# Nanobody design against a DUF2922 domain-containing protein

The target was a DUF2922 domain-containing protein from Bacilli.

Target sequence: MTSVLEMKFEAANGKILTLSLNDPKPNLTSTDVSNAMQMIINQDVFHLDGAPLAGVKQARLIDKTITDIL

Starting nanobody, numbered sequentially like the target: QVQLQESGGGLVQAGGSLRLSCAGSGRISDYFLIAWFRQAPGKEREFVSSIFIDDDKTVYRDSVKGRFTIARDNAANAVYLQMNSLKPEDTAVYYCAAISRSTLKMYWGQGTQVTVSS

This is the structural model for those sequences.
């Protein structure tokens, strides 16, 4: 089983920044993710085409399971 | 606890170069992102550069693009910031910061002074 935590931010210019974390720890809560995304915005760590991040757009955990049938 | 240590700061004449290094108590693979910030006296801390550990994507503040390079050194278990063509306005305390993969919390080093004289 593999998982990816996908975090999408909206920049002040309307563009979307997507950050992905491979194989996140299983005990991360939605509150943990929300707080981290807001901290990333508040620290001004990223600009997209000259614009700062302005808000959280989406976060989701994407899981892949492969089951052999034959 | 994550512990970060910066090194490589110092005094340099304008136009000169310095290389800052950031090493942590853990492996580089324990981090999602490592970044450099700086703070000049009387000013707010500002972002300088970052590198994403999974894909080596880098981001730079516009005022340092083309002059500064962030990269990781897996053998040294460190991230460095190569600063070229330094200007007096680059004078600041430079801080390393990292976001832990396991907690998604940001951790900060103690800072290293960079002084660029004209």
């Amino acid at each position: 089983m593999t998982s990816v935590l996908e975090m999408k931010f909206e920049a002040a210019n309307g563009k979307i920044l997507t950050l992905s974390l491979n194989d996140p720890k299983p005990n991360l809560t939605s509150t943990d993710v929300s707080n981290a995304m807001q901290m990333i915005i508040n620290q001004d760590v990223f600009h997209l085409d000259g614009a700062p991040l302005a808000g959280v757009k989406q976060a989701r955990l994407i899981d892949k399971t492969i089951t052999d049938i034959l | 606890q994550v512990q970060l240590q910066e090194s490589g700061g110092g005094l340099v004449q304008a136009g000169g170069s310095l290389r800052l290094s950031c090493a942590g108590s853990g492996r580089i693979s324990d981090y999602f992102l490592i970044a450099w910030f700086r703070q000049a006296p009387g000013k707010e801390r500002e972002f300088v550069s970052s590198i994403f550990i999974d894909d080596d994507k880098t981001v730079y503040r516009d005022s340092v693009k083309g002059r500064f390079t962030i990269a990781r050194d897996n053998a040294a278990n460190a991230v460095y910031l190569q600063m070229n063509s330094l200007k007096p306005e680059d004078t600041a305390v430079y801080y390393c910061a990292a976001i832990s993969r396991s907690t998604l919390k940001m951790y900060w080093g103690q800072g290293t002074q960079v002084t660029v004289s004209s």

All structures and changes in binding described here were computed, and none was measured.

## CDR contacts with the target's strand and helix

In trial 1, p.Arg101Ala reduced predicted binding. In CDR3, Arg101 had lain against target Leu21 and hydrogen-bonded to the backbone of target Asn22. The variant could not be placed reliably, probably because alanine offers neither the reach nor the hydrogen-bond donors of arginine. The starting design remained the current lead.

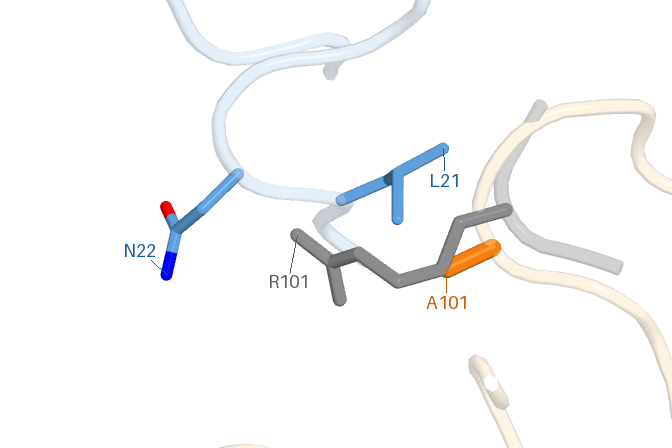
The p.Arg101Ala change beside target Leu21 and Asn22, with the old side chain gray, the new one orange and target residues blue. Dashes in these pictures mark polar contacts in a single prediction; the text counts only contacts that most of the models share.

Trial 2 introduced p.Asp54Ser/p.Val59His/p.Met106Lys, and the modelled interface deteriorated. In CDR2, Asp54 had hydrogen-bonded to target Asn22 and Val59 had rested on target Phe46, while Met106 of CDR3 had met target Met39 and Gln43. Shortening a polar side chain and making two hydrophobic ones polar could each have been costly, but no dependable pose emerged to distinguish them.

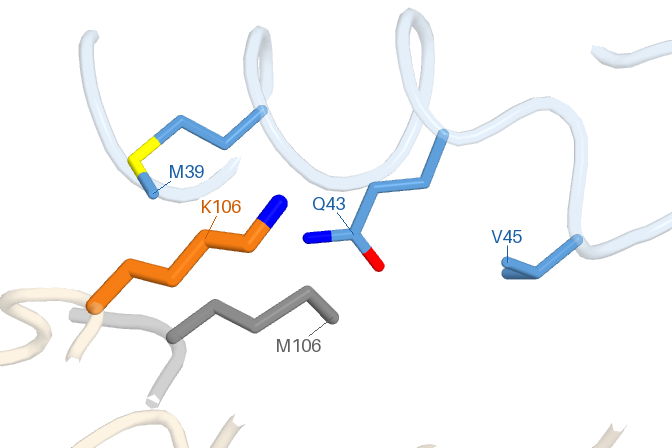
The p.Met106Lys change with target Met39, Gln43 and Val45.

With p.Leu33Glu/p.Arg101Lys/p.Met106Val in trial 3, predicted binding fell and the pose was again uncertain. Glutamate put a charge where Leu33 of CDR1 had touched target Phe46, lysine lacked the guanidinium group of Arg101, and valine shortened the side chain facing target Met39 and Gln43. Their effects could not be separated.

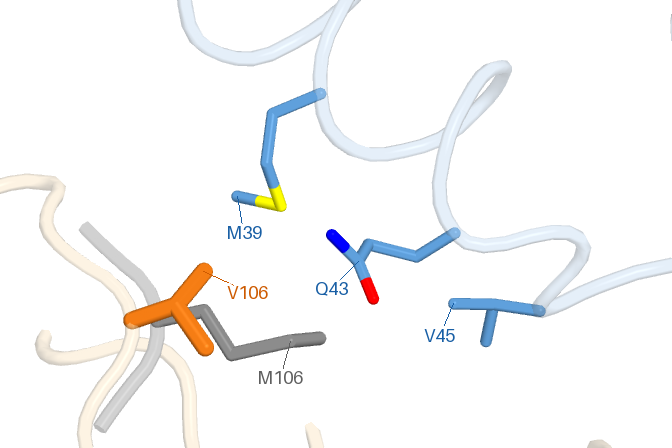
The p.Met106Val change, laid onto the earlier pose, with target Met39, Gln43 and Val45.

## Contacts with the target's loops

Trial 4 tested p.Ser102Asp, which improved the modelled interface. Serine and aspartate at this CDR3 position both lay against target Lys25. A negative charge may have suited the lysine, although no salt bridge appeared. This variant became the current lead.

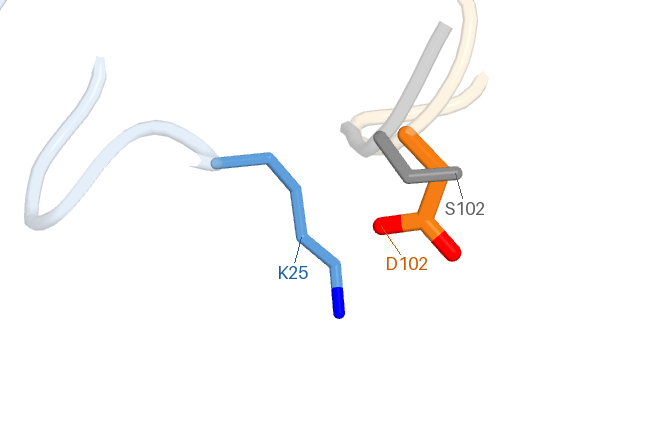
The p.Ser102Asp change beside target Lys25.

The change in trial 5, p.Leu33Met, improved predicted binding and was carried forward. Leucine had contacted target Phe46, whereas methionine only grazed target Val45. In the binder's framework, Phe37 moved from target Val45 to Gln43, Trp108 also reached Gln43, and Arg45 lost its hydrogen bond to that residue. The benefit may have come from this rearrangement, since methionine's own contacts did not explain it.

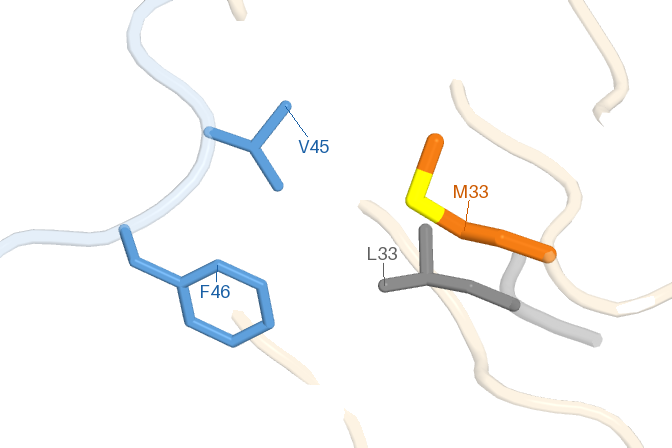
The p.Leu33Met change with target Val45 and Phe46.

Trial 6 combined p.Ile34Val/p.Ser100Asp/p.Asp102Trp, and predicted binding was reduced. Binder positions 34 and 100 had no stable contact before or after, and Trp102 merely brushed target Asp23, Lys25 and Leu28. Binder Phe32, Met33 and Phe37 found new partners, but Phe37 left target Gln43, Val59 left target Phe46 and Ile99 left target Met39. No single change could be blamed.

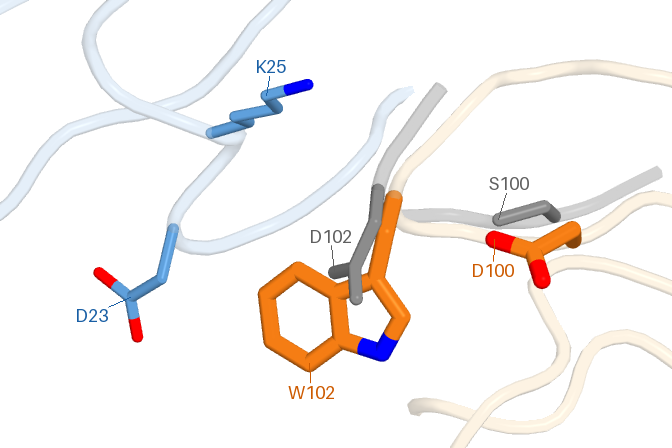
The p.Asp102Trp and p.Ser100Asp changes with target Asp23 and Lys25.

## The target's helix and its neighbouring surfaces

Made alone in trial 7, p.Met106Val caused the modelled interface to deteriorate. The shorter, branched side chain exchanged target Met39 and Gln43 for Asn35 and Ala36, earlier in the helix. Binder Met33 gained target Met39 and Ile40, and Phe47 gained target Gln43, which Trp108 lost. In this setting, the new contacts apparently did not make up for the old.

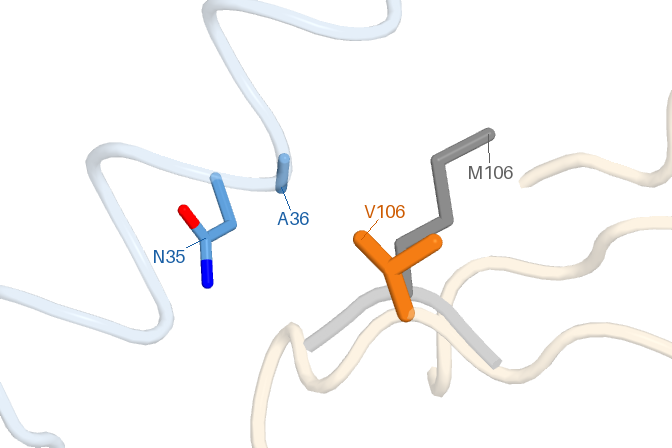
The p.Met106Val change with target Asn35 and Ala36, the old binder laid onto the new pose.

In trial 8, p.Phe52Tyr lowered predicted binding. The CDR2 phenylalanine had spanned target Leu19 and Phe46, but tyrosine kept only Phe46, and binder Trp108 lost target Gln43. The added hydroxyl was plausibly ill suited to these nonpolar neighbours.

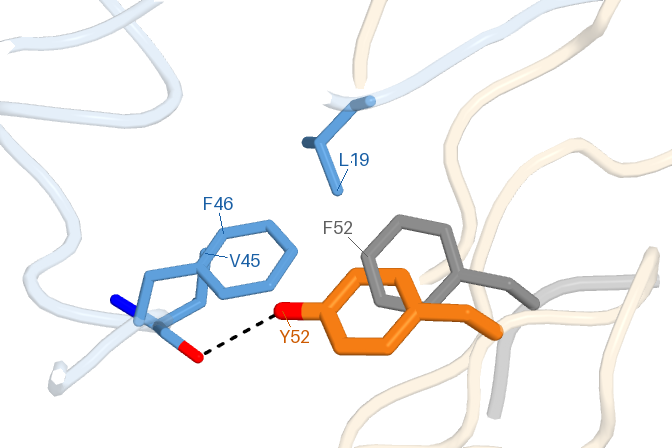
The p.Phe52Tyr change with target Leu19, Val45 and Phe46.

Trial 9 brought together p.Tyr31Phe/p.Asp102Trp/p.Met106Val, and the modelled interface improved, giving a new current lead. Position 31 of CDR1 made no lasting contact as either residue. The pose shifted: Trp102 lay against target Lys25 and formed a backbone-to-backbone hydrogen bond with it, while Val106 met target Asn35 and Ala36. Binder Met33 gained target Met39 and Ile40, and Phe37 moved from target Gln43 to Met39, although Phe52 lost target Leu19 and Leu104 lost target Leu28. Since Val106 alone and Trp102 in other company had both fared poorly, the gain seemed to depend on context and could not be credited to one change.

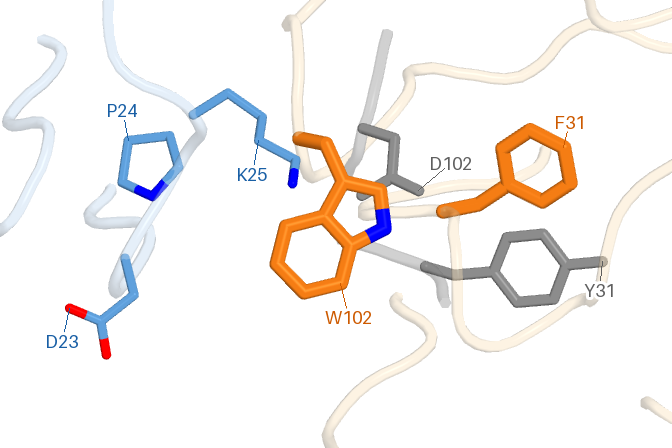
The p.Asp102Trp and p.Tyr31Phe changes with target Asp23, Pro24 and Lys25.

Predicted binding under p.Ala35Ile/p.Ser50Glu/p.Leu104Gln, in trial 10, was greatly reduced, and no reliable pose was found. Binder Ala35 had lightly touched target Met39 and Gln43, Ser50 had hydrogen-bonded to that glutamine, and Leu104 had sat among target Leu5, Leu21, Val33 and Ala36. Larger residues may have crowded the helix, and a polar amide may have been unwelcome in the hydrophobic cluster.

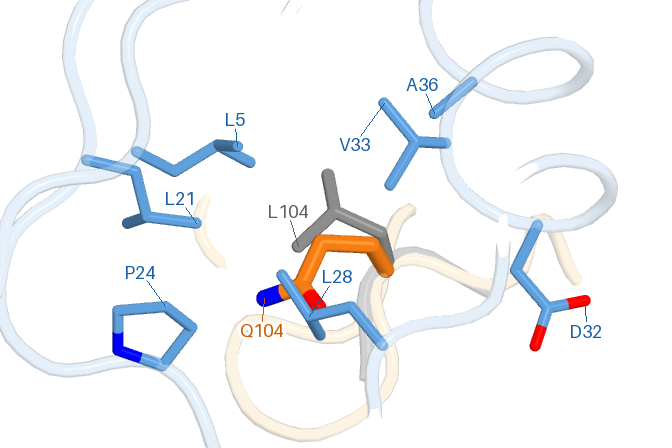
The p.Leu104Gln change, laid onto the earlier pose, with target Leu5, Leu21, Pro24, Leu28, Asp32, Val33 and Ala36.

Trial 11 restored the original residue with p.Met33Leu, and the modelled interface deteriorated. Methionine had reached target Met39 and Ile40, whereas leucine reached only Met39, although binder Phe52 regained target Leu19. Together with trial 5, this suggested that a flexible, unbranched side chain fitted better here in both poses.

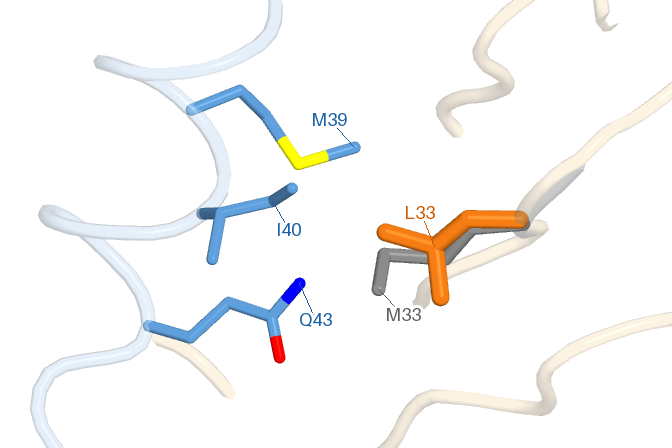
The p.Met33Leu change with target Met39, Ile40 and Gln43.

## The binder's aromatic residues and surrounding loops

In trial 12, p.Phe52Leu sharply reduced predicted binding. Phenylalanine had rested on target Phe46, and with leucine the binder could not be positioned with confidence. Given the tyrosine result, this site appeared to favor an aromatic ring without a polar group.

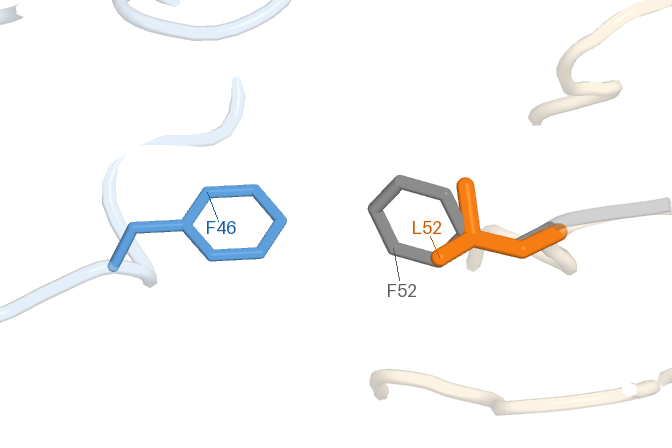
The p.Phe52Leu change, laid onto the earlier pose, beside target Phe46.

Trial 13 made p.Phe32Leu, and the modelled interface deteriorated severely. The CDR1 ring had covered Met7 and Leu21 on the target's strands, and the variant had no trustworthy pose. Leucine, though hydrophobic, probably lacked the breadth to span both.

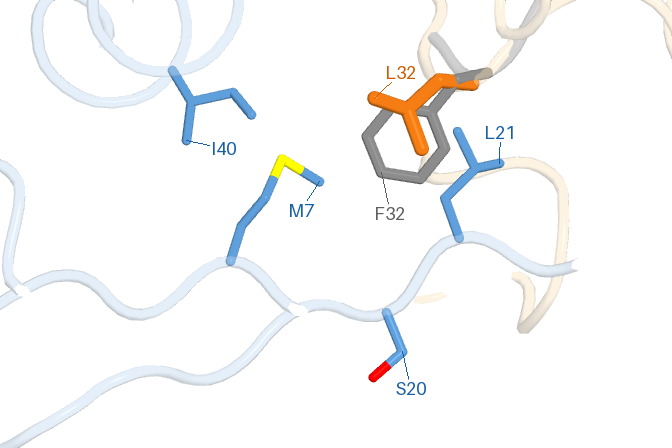
The p.Phe32Leu change with target Met7, Ser20, Leu21 and Ile40.

With p.Ile34Val/p.Lys57Leu/p.Thr58Pro in trial 14, predicted binding improved, and all three changes entered the current lead. None of these CDR1 and CDR2 positions touched the target consistently, before or after. Nearby, binder Ala35 settled against target Met39 and Phe52 recovered target Leu19. An indirect effect on loop shape was plausible, perhaps involving proline's restricted backbone, but no change was isolated.

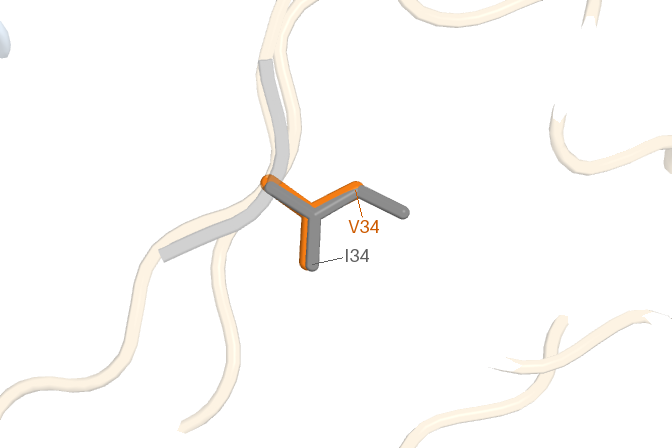
The p.Ile34Val change, with no target residue close enough to be drawn.

Trial 15 applied p.Ser50Leu/p.Ile99Thr/p.Trp102Glu, and predicted binding dropped steeply, leaving the pose unresolved. Leucine could not supply Ser50's side-chain hydrogen bond to target Gln43. Threonine was smaller and more polar than Ile99, which had covered target Ala36, Met39 and Ile40, and glutamate removed the large ring beside target Lys25. Any of these might have contributed.

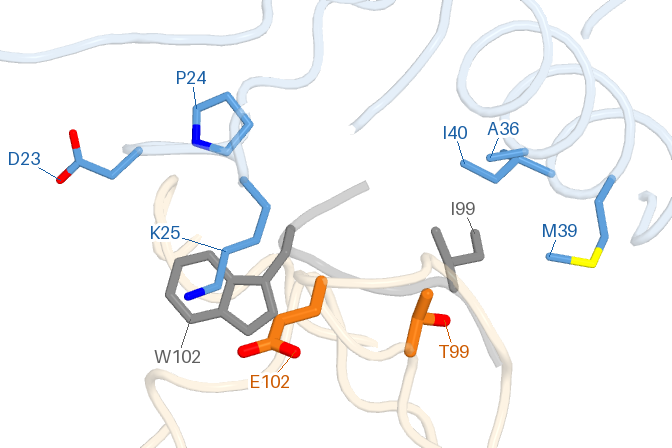
The p.Trp102Glu and p.Ile99Thr changes with target Asp23, Pro24, Lys25, Ala36, Met39 and Ile40.

For p.Phe32Leu/p.Thr103Ala/p.Leu104Ile in trial 16, the modelled interface deteriorated greatly and no credible pose remained. Binder Thr103 had only skimmed target Lys25, Leu28 and Asp32, while isoleucine altered the branching of Leu104 within its hydrophobic cluster. Losing the Phe32 ring from target Met7 and Leu21 had been very damaging alone, so little could be inferred about the other two changes.

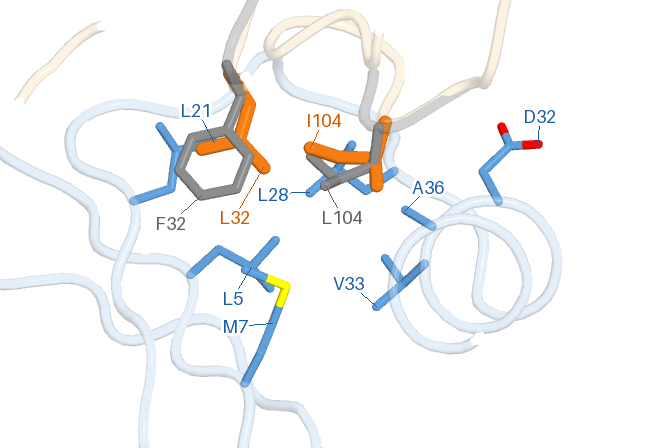
The p.Leu104Ile and p.Phe32Leu changes with target Leu5, Met7, Leu21, Leu28, Asp32, Val33 and Ala36.

## The interface as a whole

The best design came from trial 14 and carried p.Tyr31Phe/p.Leu33Met/p.Ile34Val/p.Lys57Leu/p.Thr58Pro/p.Ser102Trp/p.Met106Val. Its interface was modelled with confidence, and its predicted binding was greatly improved over the start.

Final sequence: QVQLQESGGGLVQAGGSLRLSCAGSGRISDFFMVAWFRQAPGKEREFVSSIFIDDDLPVYRDSVKGRFTIARDNAANAVYLQMNSLKPEDTAVYYCAAISRWTLKVYWGQGTQVTVSS

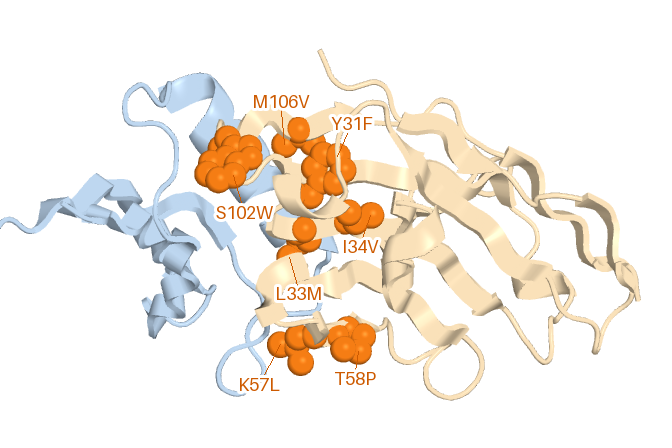
The final complex, with the target pale blue, the binder pale orange and side chains that differ from the start as orange spheres.

The predictions favored broad hydrophobic coverage of the target's strands and helix. Single changes gave the clearest evidence, supporting binder Phe32 on target Met7 and Leu21, Phe52 on target Leu19 and Phe46, flexible Met33 beside target Ile40, and long, hydrogen-bonding Arg101 at target Leu21 and Asn22. Binder Ile99 and Leu104 added nonpolar packing against the helix, although neither was tested alone.

The favored model also held polar contacts from binder Ser50 to target Gln43, from the Trp102 backbone to target Lys25, and from Lys105 to target Asp32 through a salt bridge. Trp102 and Val106 were favored only when introduced together with Phe31.

The predictions argued against replacing binder Phe32 or Phe52 with leucine, adding a hydroxyl at position 52 or truncating Arg101. Less certainly, since these changes came in groups, they disfavored larger residues at binder positions 35 and 50 and polar residues facing the target's hydrophobic patches.